# An antibody Fv against a Tctex-type dynein light chain

Target, a Tctex-type dynein light chain: MDDSREESQFIVDDVSKTIKEAIETTIGGNAYQHDKVNNWTGQVVENCLTVLTKEQKPYKYIVTAMIMQKNGAGLHTASSCYWNNDTDGSCTVRWENKTMYCIVSVFGLAV

Starting Fv, heavy chain (HC) and light chain (LC): VH: EVQLVQSGAEVKKPGESLKISCKGSGYDIAKHWMHWVRQAPGQRLEWMGSIYLYYGRLAYNQKFKDRFVFSLDTSVSTAYLQISSLKAEDTAVYYCARELGPLLDYWGQGTTVTVSS VL: DIQMTQSPSSVSASVGDRVTITCSASQGINFFLNWYQQKPGKAPKLLIYHIFILQSGVPSRFSGSGSGTDFTLTISSLQPEDFATYYCQYLGLHPVTFGGGTKLEIK

Computed backbone of the complex, before any changes:
């Protein structure tokens, strides 16, 4: 078998960089704005998907984004995946500034 | 401080070849799409294509699939546009530009190419 | 392939005027609409990306709007340094396309 599988792997560090860049270009330098967060969450998701899709790796992707105002409220989330542990992967980035959190998860399922 | 610095102006005759360089500093040029954009005198910006070396991807505008070759040498942090069999219609300014996510945030200063007999 | 149609092709205006430039896509392009400013002899400069977002260092007199297929760049009070050519661009999946440009001239 040839060694080209590295090009077709879910590489967490690369996906993490993609997520961080998507968050920074979309909401970096902004405070929480209730009337804009719907748009921002959609843009972060679409940015991630477009960047990942252009890499042309043999994966289906699921991307979720959450933006939460820093106001003392609690948030708990969980996910569970029944998949192939050898080929499939996920990456979650927890980003924050002074006024908000942005939590983005990417799940990659090999095809 | 990301910076893209292109090679100097070229004056060529039809049928010759040339190779434009675009040296990137302040980032890893292999891990970003690098775009090539052409602008003939008085004309619109025209996307020629892009290269993403880390995963070995190339995308060409169909108009530029012949005679135009993109490459990248990470050892000198430089992208290249090679044009063969030059024609008068290749007279233009050629730009390199870095993609950060789906946007072109840094551009080279442009390389003016003049093709005349 | 997505075609970007920009209008007007040129506009004459005075300092202090409000100027609007439009860009239409041949199909929906989501948020992947960028605006560039180009002065003669210079490389294009990113002005606004993803319809609304001002690039760092861009004055607040510039704004973007639109959705789906129809987009607008607005300069609220024209300054002498704003006389340039403006391009819209689709940049999402390949291929990438630019609008035809709008040259903004002194009246």
């Amino acid at each position: 078998m040839d060694d080209s599988r590295e090009e077709s792997q879910f590489i967490v560090d690369d996906v993490s960089k993609t997520i961080k860049e998507a968050i920074e270009t979309t909401i970096g330098g902004n405070a929480y704005q209730h009337d804009k967060v719907n748009n921002w969450t959609g843009q972060v998701v679409e940015n991630c998907l477009t960047v990942l899709t252009k890499e042309q790796k043999p994966y289906k992707y699921i991307v979720t984004a959450m933006i939460m105002q820093k106001n003392g409220a609690g948030l708990h989330t969980a996910s569970s995946c029944y998949w192939n542990n050898d080929t499939d992967g996920s990456c979650t980035v927890r980003w924050e500034n002074k006024t908000m959190y942005c939590i983005v998860s990417v799940f990659g399922l090999a095809v | 401080e990301v910076q893209l610095v292109q090679s100097g102006a070229e004056v060529k005759k039809p049928g010759e070849s040339l190779k434009i360089s675009c040296k990137g500093s302040g980032y890893d040029i292999a891990k970003h799409w690098m775009h090539w954009v052409r602008q003939a005198p008085g004309q619109r910006l025209e996307w020629m294509g892009s290269i993403y070396l880390y995963y070995g991807r190339l995308a060409y505008n169909q108009k530029f699939k012949d005679r135009f070759v993109f490459s990248l040498d990470t050892s000198v942090s430089t992208a290249y546009l090679q044009i063969s069999s030059l024609k008068a219609e290749d007279t233009a300014v050629y730009y390199c530009a870095r993609e950060l996510g789906p946007l072109l945030d840094y551009w080279g200063q442009g390389t003016t190419v003049t093709v005349s007999s | 392939d997505i075609q970007m149609t920009q209008s007007p092709s040129s506009v004459s205006a005075s300092v202090g005027d409000r100027v609007t430039i439009t860009c239409s896509a041949s199909q929906g392009i989501n948020f992947f609409l960028n605006w560039y400013q180009q002065k003669p002899g210079k490389a294009p400069k990113l002005l606004i990306y993803h319809i609304f977002i001002l690039q760092s260092g861009v004055p607040s007199r510039f704004s973007g709007s639109g959705s789906g297929t129809d987009f607008t760049l607005t300069i609220s009070s024209l300054q002498p340094e704003d006389f340039a050519t403006y391009y819209c661009q689709y940049l999402g999946l390949h291929p990438v396309t630019f609008g035809g440009g709008t040259k903004l001239e002194i009246k």

The site is mostly helical, spanning Asp14 to Thr26 and Asn39 to Glu55, with loop residues including Glu6, Glu7, Gln56 and Lys57 alongside. Numbering is sequential along each chain rather than by an antibody scheme. Binder residues carry HC or LC, and unprefixed residues are the target's.

All structures and effects here are predicted, and none rests on measured binding. Each mutant is built on the incumbent, the best design so far.

## Around Lys54 and Asp14

The mutant with HC E99Y and LC F52S has far lower predicted affinity than the incumbent. HC Glu99 forms a salt bridge with Lys54, while LC Phe52 only grazes Asn39 and Gln43. The mutant cannot be placed reliably. Losing the charge pair is the likelier cause, though neither swap is tested alone.

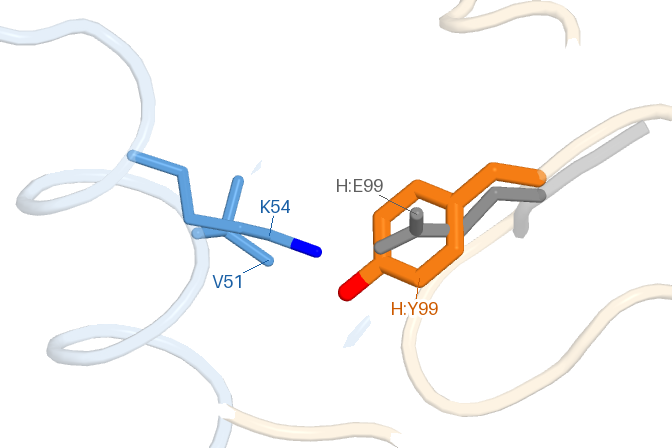
HC E99Y, overlaid on the incumbent's pose near Val51 and Lys54, with the old side chain gray, the new one orange and target residues blue. In every panel, a dashed line is a polar contact in that particular model; a bond that most other predictions lack is treated as absent in the text.

The predicted affinity of the HC Y54K mutant comes out ahead of the incumbent's. HC Tyr54 packs against Asp14 and hydrogen-bonds to it; lysine forms a salt bridge instead, which plausibly suits this acidic patch better. HC Tyr52 also picks up Glu55, and HC Tyr55 reaches Glu7. The swap is carried forward.

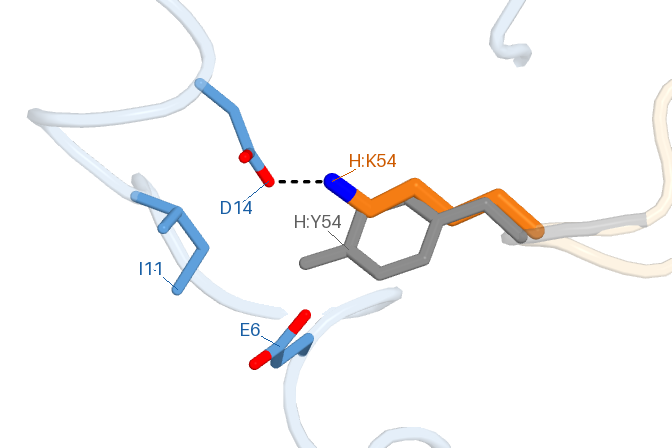
HC Y54K with Glu6, Ile11 and Asp14.

If HC R57Q, LC F32H and LC L93Y go ahead, the incumbent is expected to remain much the better binder. HC Arg57 pairs with Glu7 and hydrogen-bonds to the backbone of Glu55 and Gln56. LC Phe32 rests on Glu46 and Thr50, and LC Leu93 on Thr53 and Lys54. With all these disturbed, no dependable pose emerges and blame cannot be divided.

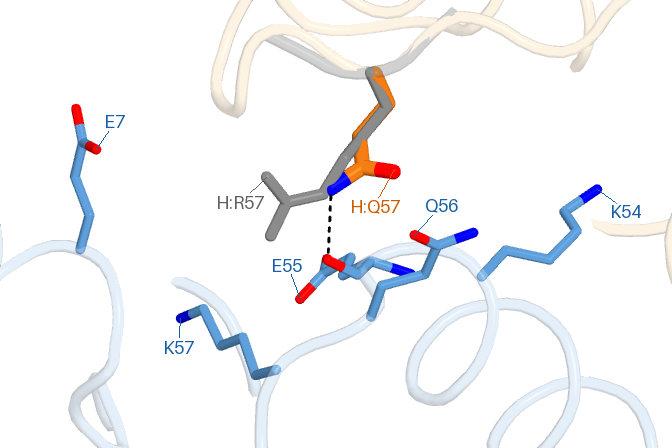
HC R57Q with Glu7 and Lys54 to Lys57.

Mutant LC L91D has far lower predicted affinity than the incumbent. LC Leu91 hardly meets Lys54, yet replacing it leaves the binding mode uncertain. Lysine might seem to invite an acid, but HC Glu99 already supplies one, and a partly buried aspartate could disrupt packing among the binder's loops.

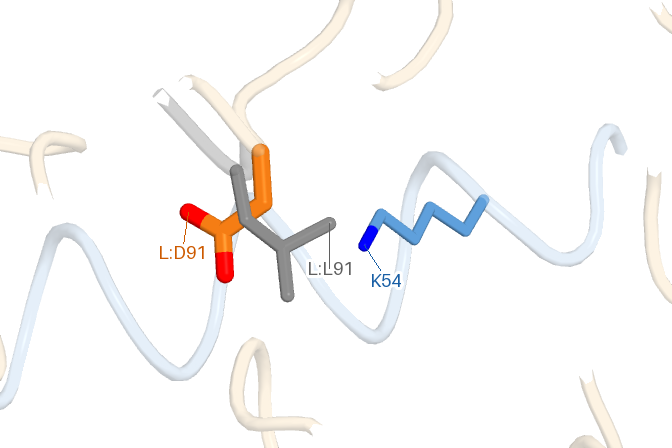
LC L91D beside Lys54.

## The helical face and its flanking loops

The predicted affinity of the HC H32Y, HC G101Q mutant comes out about even with the incumbent's. HC His32 only brushes Glu21, whereas tyrosine packs against it and hydrogen-bonds to it and Lys17. HC Gln101 reaches Thr50, Val51 and Lys54, where glycine merely skims Val51. However, HC Pro102 and LC Phe32 lose Thr50, perhaps cancelling the gains. Neither swap is kept.

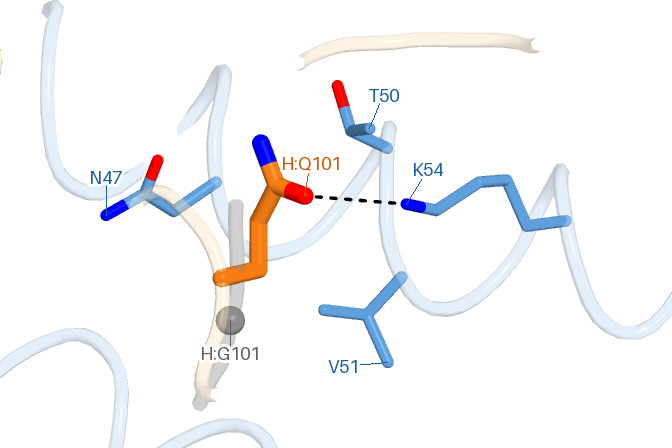
HC G101Q with Asn47, Thr50, Val51 and Lys54.

If HC Y52I, HC Y55T and LC F32H go ahead, the incumbent is expected to stay the better binder. HC Ile52 gives up tyrosine's hold on Glu55. HC Thr55 retains only Glu55, dropping Glu6, Glu7, Asp14 and Lys57. LC His32 keeps its packing and adds hydrogen bonds to Glu46 and Thr50, so the lost tyrosine reach is the more obvious suspect.

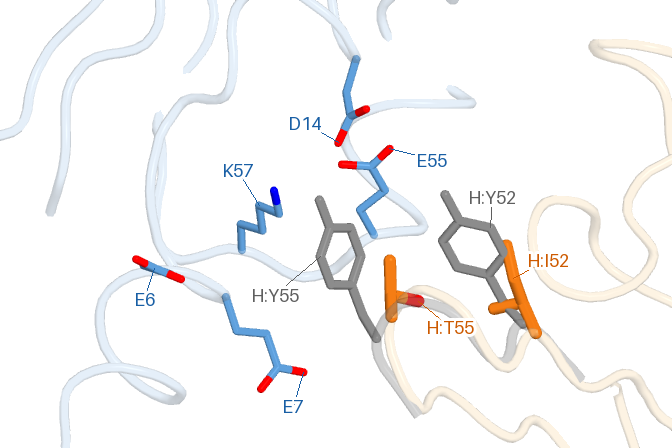
HC Y55T and HC Y52I with Glu6, Glu7, Asp14, Glu55 and Lys57.

The mutant with HC G101Q and LC L91D has far lower predicted affinity than the incumbent. Both original residues are marginal contacts, and the mutant has no trustworthy pose. LC L91D does similar damage alone, so this says little about the glutamine.

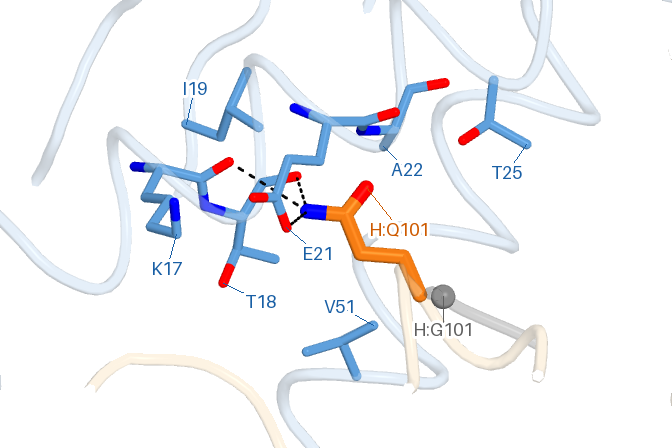
HC G101Q with Thr18, Glu21, Ala22, Thr25 and Val51.

The predicted affinity of the LC F32N, LC Y49Q mutant falls behind the incumbent's. LC Asn32 leaves Glu46 and scarcely reaches Thr50. LC Gln49 preserves the hydrogen bond to the Thr25 backbone but loses tyrosine's packing there. Small amides seem poor substitutes for rings lying against these helices.

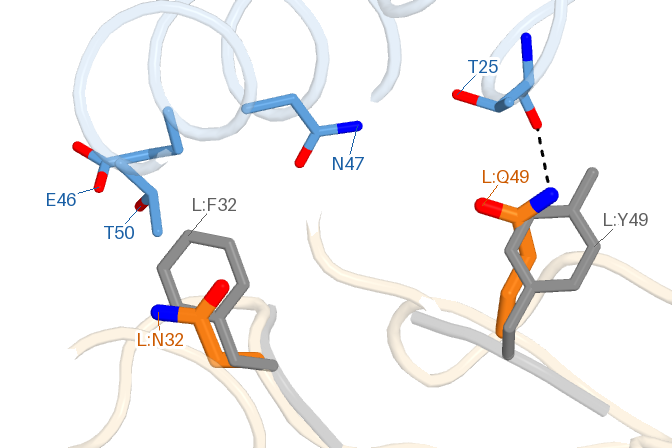
LC F32N and LC Y49Q with Thr25, Glu46, Asn47 and Thr50.

If HC Y55D, HC R57Y and LC F31H go ahead, the incumbent is expected to bind far better. No reliable pose results. The HC swaps add an acid and remove a base near Glu7, probably creating repulsion, while the LC swap replaces a ring lying across Gly42, Gln43 and Glu46.

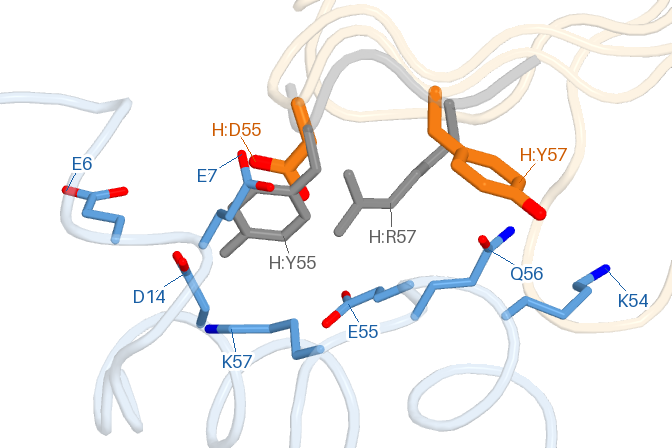
HC Y55D and HC R57Y, overlaid on the incumbent's pose near Glu6, Glu7, Asp14 and Glu55.

The mutant with HC Y55D and LC F32Q has far lower predicted affinity than the incumbent. Its placement is unresolved even with HC Arg57 intact. Aspartate would face the acids that HC Tyr55 touches, and glutamine removes the ring over Glu46 and Thr50. Either could contribute.

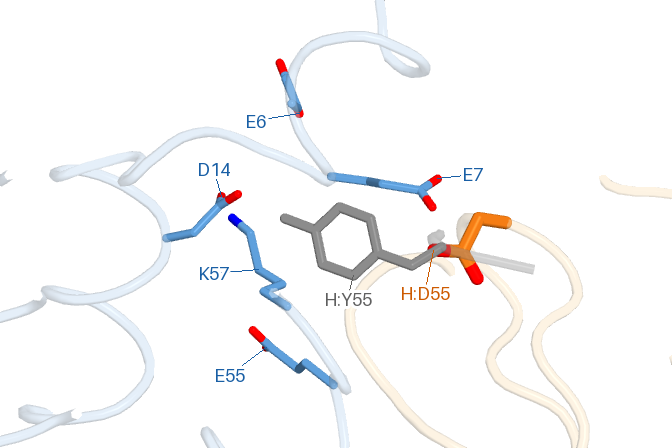
HC Y55D, overlaid on the incumbent's pose near Glu6, Glu7, Asp14, Glu55 and Lys57.

The predicted affinity of the HC R57H, HC E99F, LC F31M mutant comes out far behind the incumbent's. The swaps remove the charged partners of Glu7 and Lys54 along with the ring over Gln43, and no credible pose remains. This fits a need for those charges without isolating either.

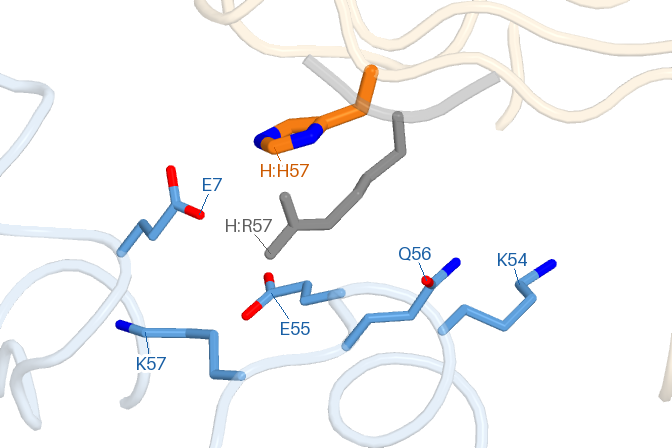
HC R57H, overlaid on the incumbent's pose near Glu7 and Lys54 to Lys57.

## The rim from Glu21 to Glu46

If HC H32R and LC L93P go ahead, the incumbent is expected to be the far stronger binder. HC Arg32 gains a salt bridge with Glu21, but LC Pro93 touches Thr50 in place of leucine's Thr53 and Lys54. Neighbouring LC Gly92 loses its backbone hydrogen bond to Lys54, suggesting that proline distorts the loop.

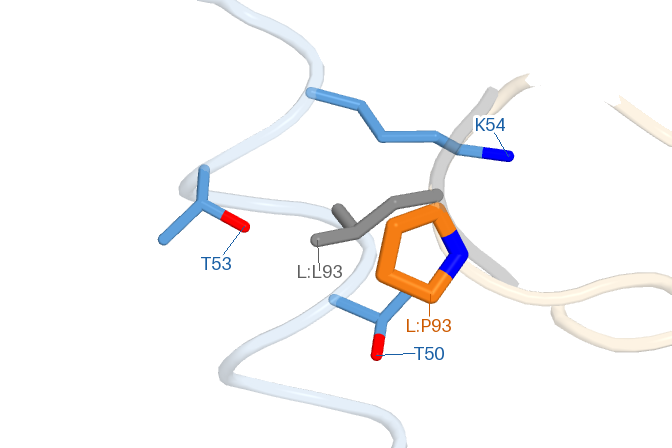
LC L93P with Thr50, Thr53 and Lys54.

Mutant LC N30R has predicted affinity similar to the incumbent's. In the incumbent, LC Asn30 just grazes Glu46; arginine packs against it and forms a salt bridge. An exposed ion pair may do little more than repay the cost of shedding water. The swap is not kept.

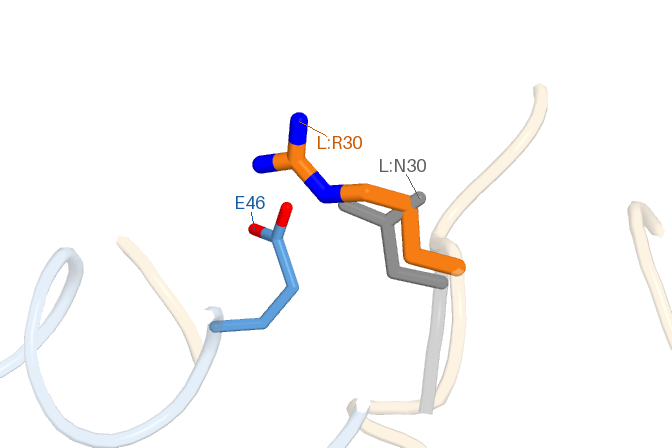
LC N30R beside Glu46.

The predicted affinity of the LC F32K mutant trails the incumbent's. Lysine pairs with Glu46 and still touches Thr50, but phenylalanine's packing on Glu46 goes, as do HC Pro102 on Thr50 and HC Tyr52 on Glu55. This single swap suggests that the ring's shape matters more here than complementary charge.

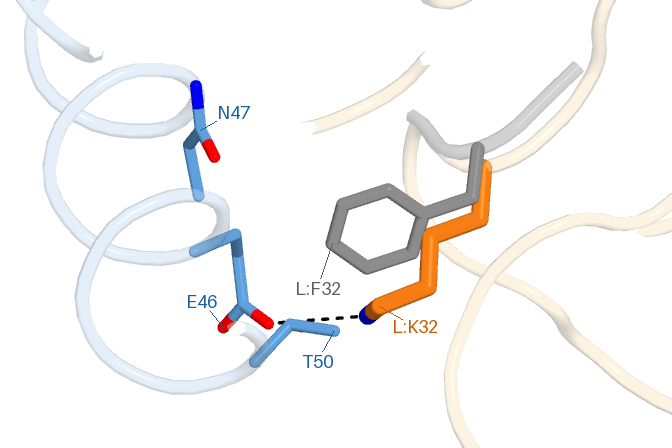
LC F32K with Glu46, Asn47 and Thr50.

## Between the helices

If HC K31D, HC G101N and LC F52N go ahead, the incumbent is expected to remain the better binder. HC Asp31 turns a glancing contact with Lys17 into a salt bridge, HC Asn101 settles against Val51, and LC Asn52 makes no lasting contact. Hydrogen bonds from HC Tyr52 to Glu55 and HC Tyr55 to Lys57 disappear, but the contacts identify no single culprit.

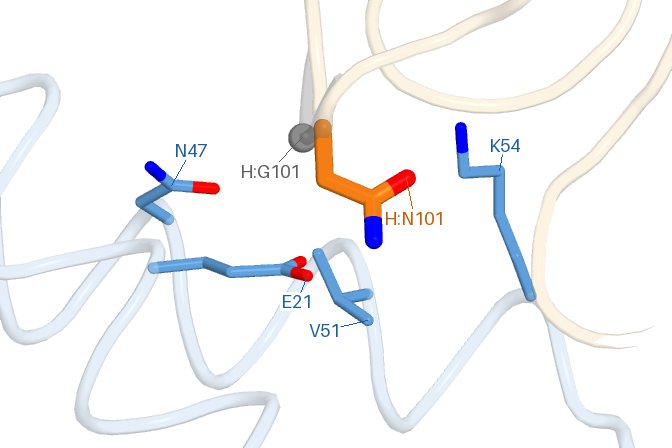
HC G101N with Glu21, Asn47, Val51 and Lys54.

The mutant with HC H32Y and HC P102L has higher predicted affinity than the incumbent. HC Tyr32 packs against Lys17 and Glu21 and hydrogen-bonds to the latter. HC Leu102 retains proline's contacts with Asn47 and Thr50 and adds Val51, a natural partner for a nonpolar side chain. Neither swap is isolated, and both are carried forward.

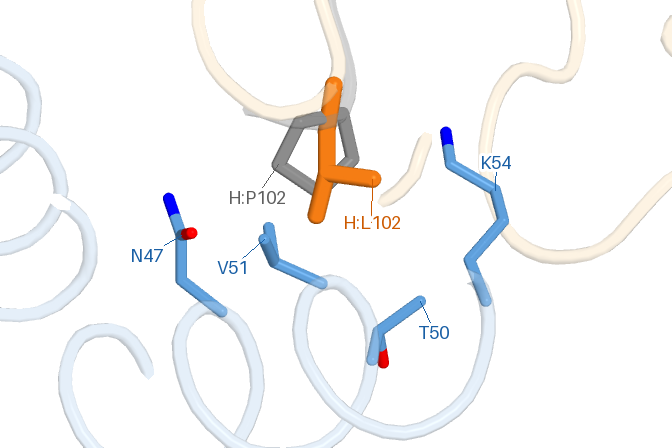
HC P102L with Asn47, Thr50, Val51 and Lys54.

The predicted affinity of the LC F52D, LC L91D mutant comes out far behind the new incumbent's. The original residues only skim Gln43 and Lys54, and neither aspartate engages the target steadily. HC Trp33 loses Lys54 and HC Tyr32 its hydrogen bond to Glu21, consistent with LC Leu91 supporting the surrounding loops.

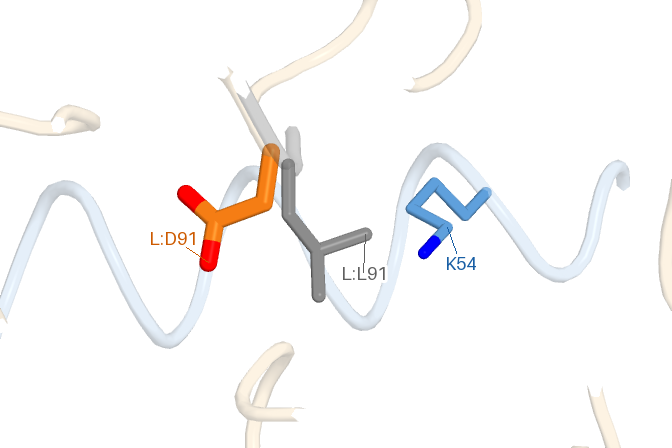
LC L91D beside Lys54.

If HC K31D, HC G101Q and HC L103F go ahead, the incumbent is expected to be outperformed. HC Asp31 replaces a backbone hydrogen bond to Lys17 with a salt bridge, and HC Phe103 packs against Thr25, which leucine hardly reaches. HC Gln101 now faces the other helix, hydrogen-bonding to the Thr18 backbone and lying on Glu21, Ala22 and Thr25. HC Leu102 may steer it there by occupying the space at Val51. All three swaps are kept and share the credit.

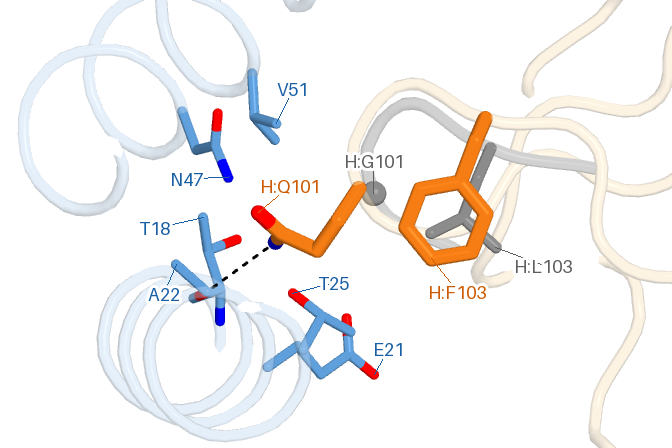
HC G101Q and HC L103F with Thr18, Glu21, Ala22, Thr25, Asn47 and Val51.

## What the target wants

That mutant is the best overall, with a confidently modelled interface and far better predicted binding than the start. It carries HC K31D, H32Y, Y54K, G101Q, P102L and L103F, with the LC unchanged.

Final design: VH: EVQLVQSGAEVKKPGESLKISCKGSGYDIADYWMHWVRQAPGQRLEWMGSIYLKYGRLAYNQKFKDRFVFSLDTSVSTAYLQISSLKAEDTAVYYCARELQLFLDYWGQGTTVTVSS VL: DIQMTQSPSSVSASVGDRVTITCSASQGINFFLNWYQQKPGKAPKLLIYHIFILQSGVPSRFSGSGSGTDFTLTISSLQPEDFATYYCQYLGLHPVTFGGGTKLEIK

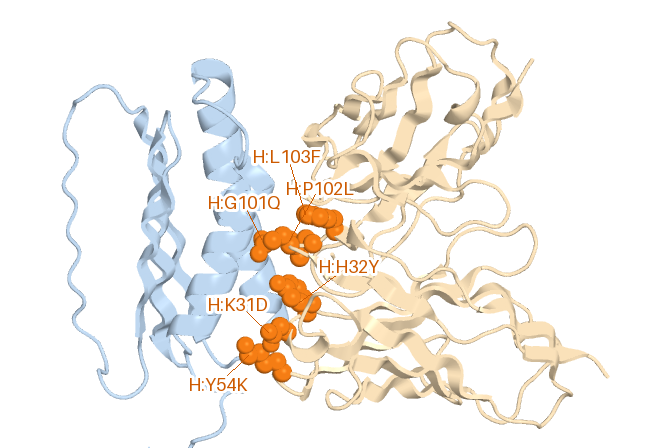
The final complex, with the target pale blue, the binder pale orange and side chains that differ from the start as orange spheres.

The predictions favor specific charge pairs: HC Lys54 with Asp14, HC Glu99 with Lys54 and, less certainly, HC Asp31 with Lys17. Around the target's loops, they favor the long reach of HC Tyr52, HC Tyr55 and HC Arg57.

Along the helices, they favor broad packing: HC Tyr32 on Glu21, HC Leu100, HC Phe103 and LC Tyr49 on Thr25, HC Leu102 on Thr50 and Val51, and LC Phe31 and LC Phe32 around Glu46. HC Gln101 suits the Thr18 to Thr25 stretch in this setting, while LC Gly92 and LC Leu93 hold Lys54. Most of these preferences come from combined swaps.

The clearest things to avoid are aspartate at LC 91 and lysine at LC 32. An acid at HC 55 and proline at LC 93 are also suspect. A new salt bridge does not by itself raise predicted affinity, especially where it costs existing packing.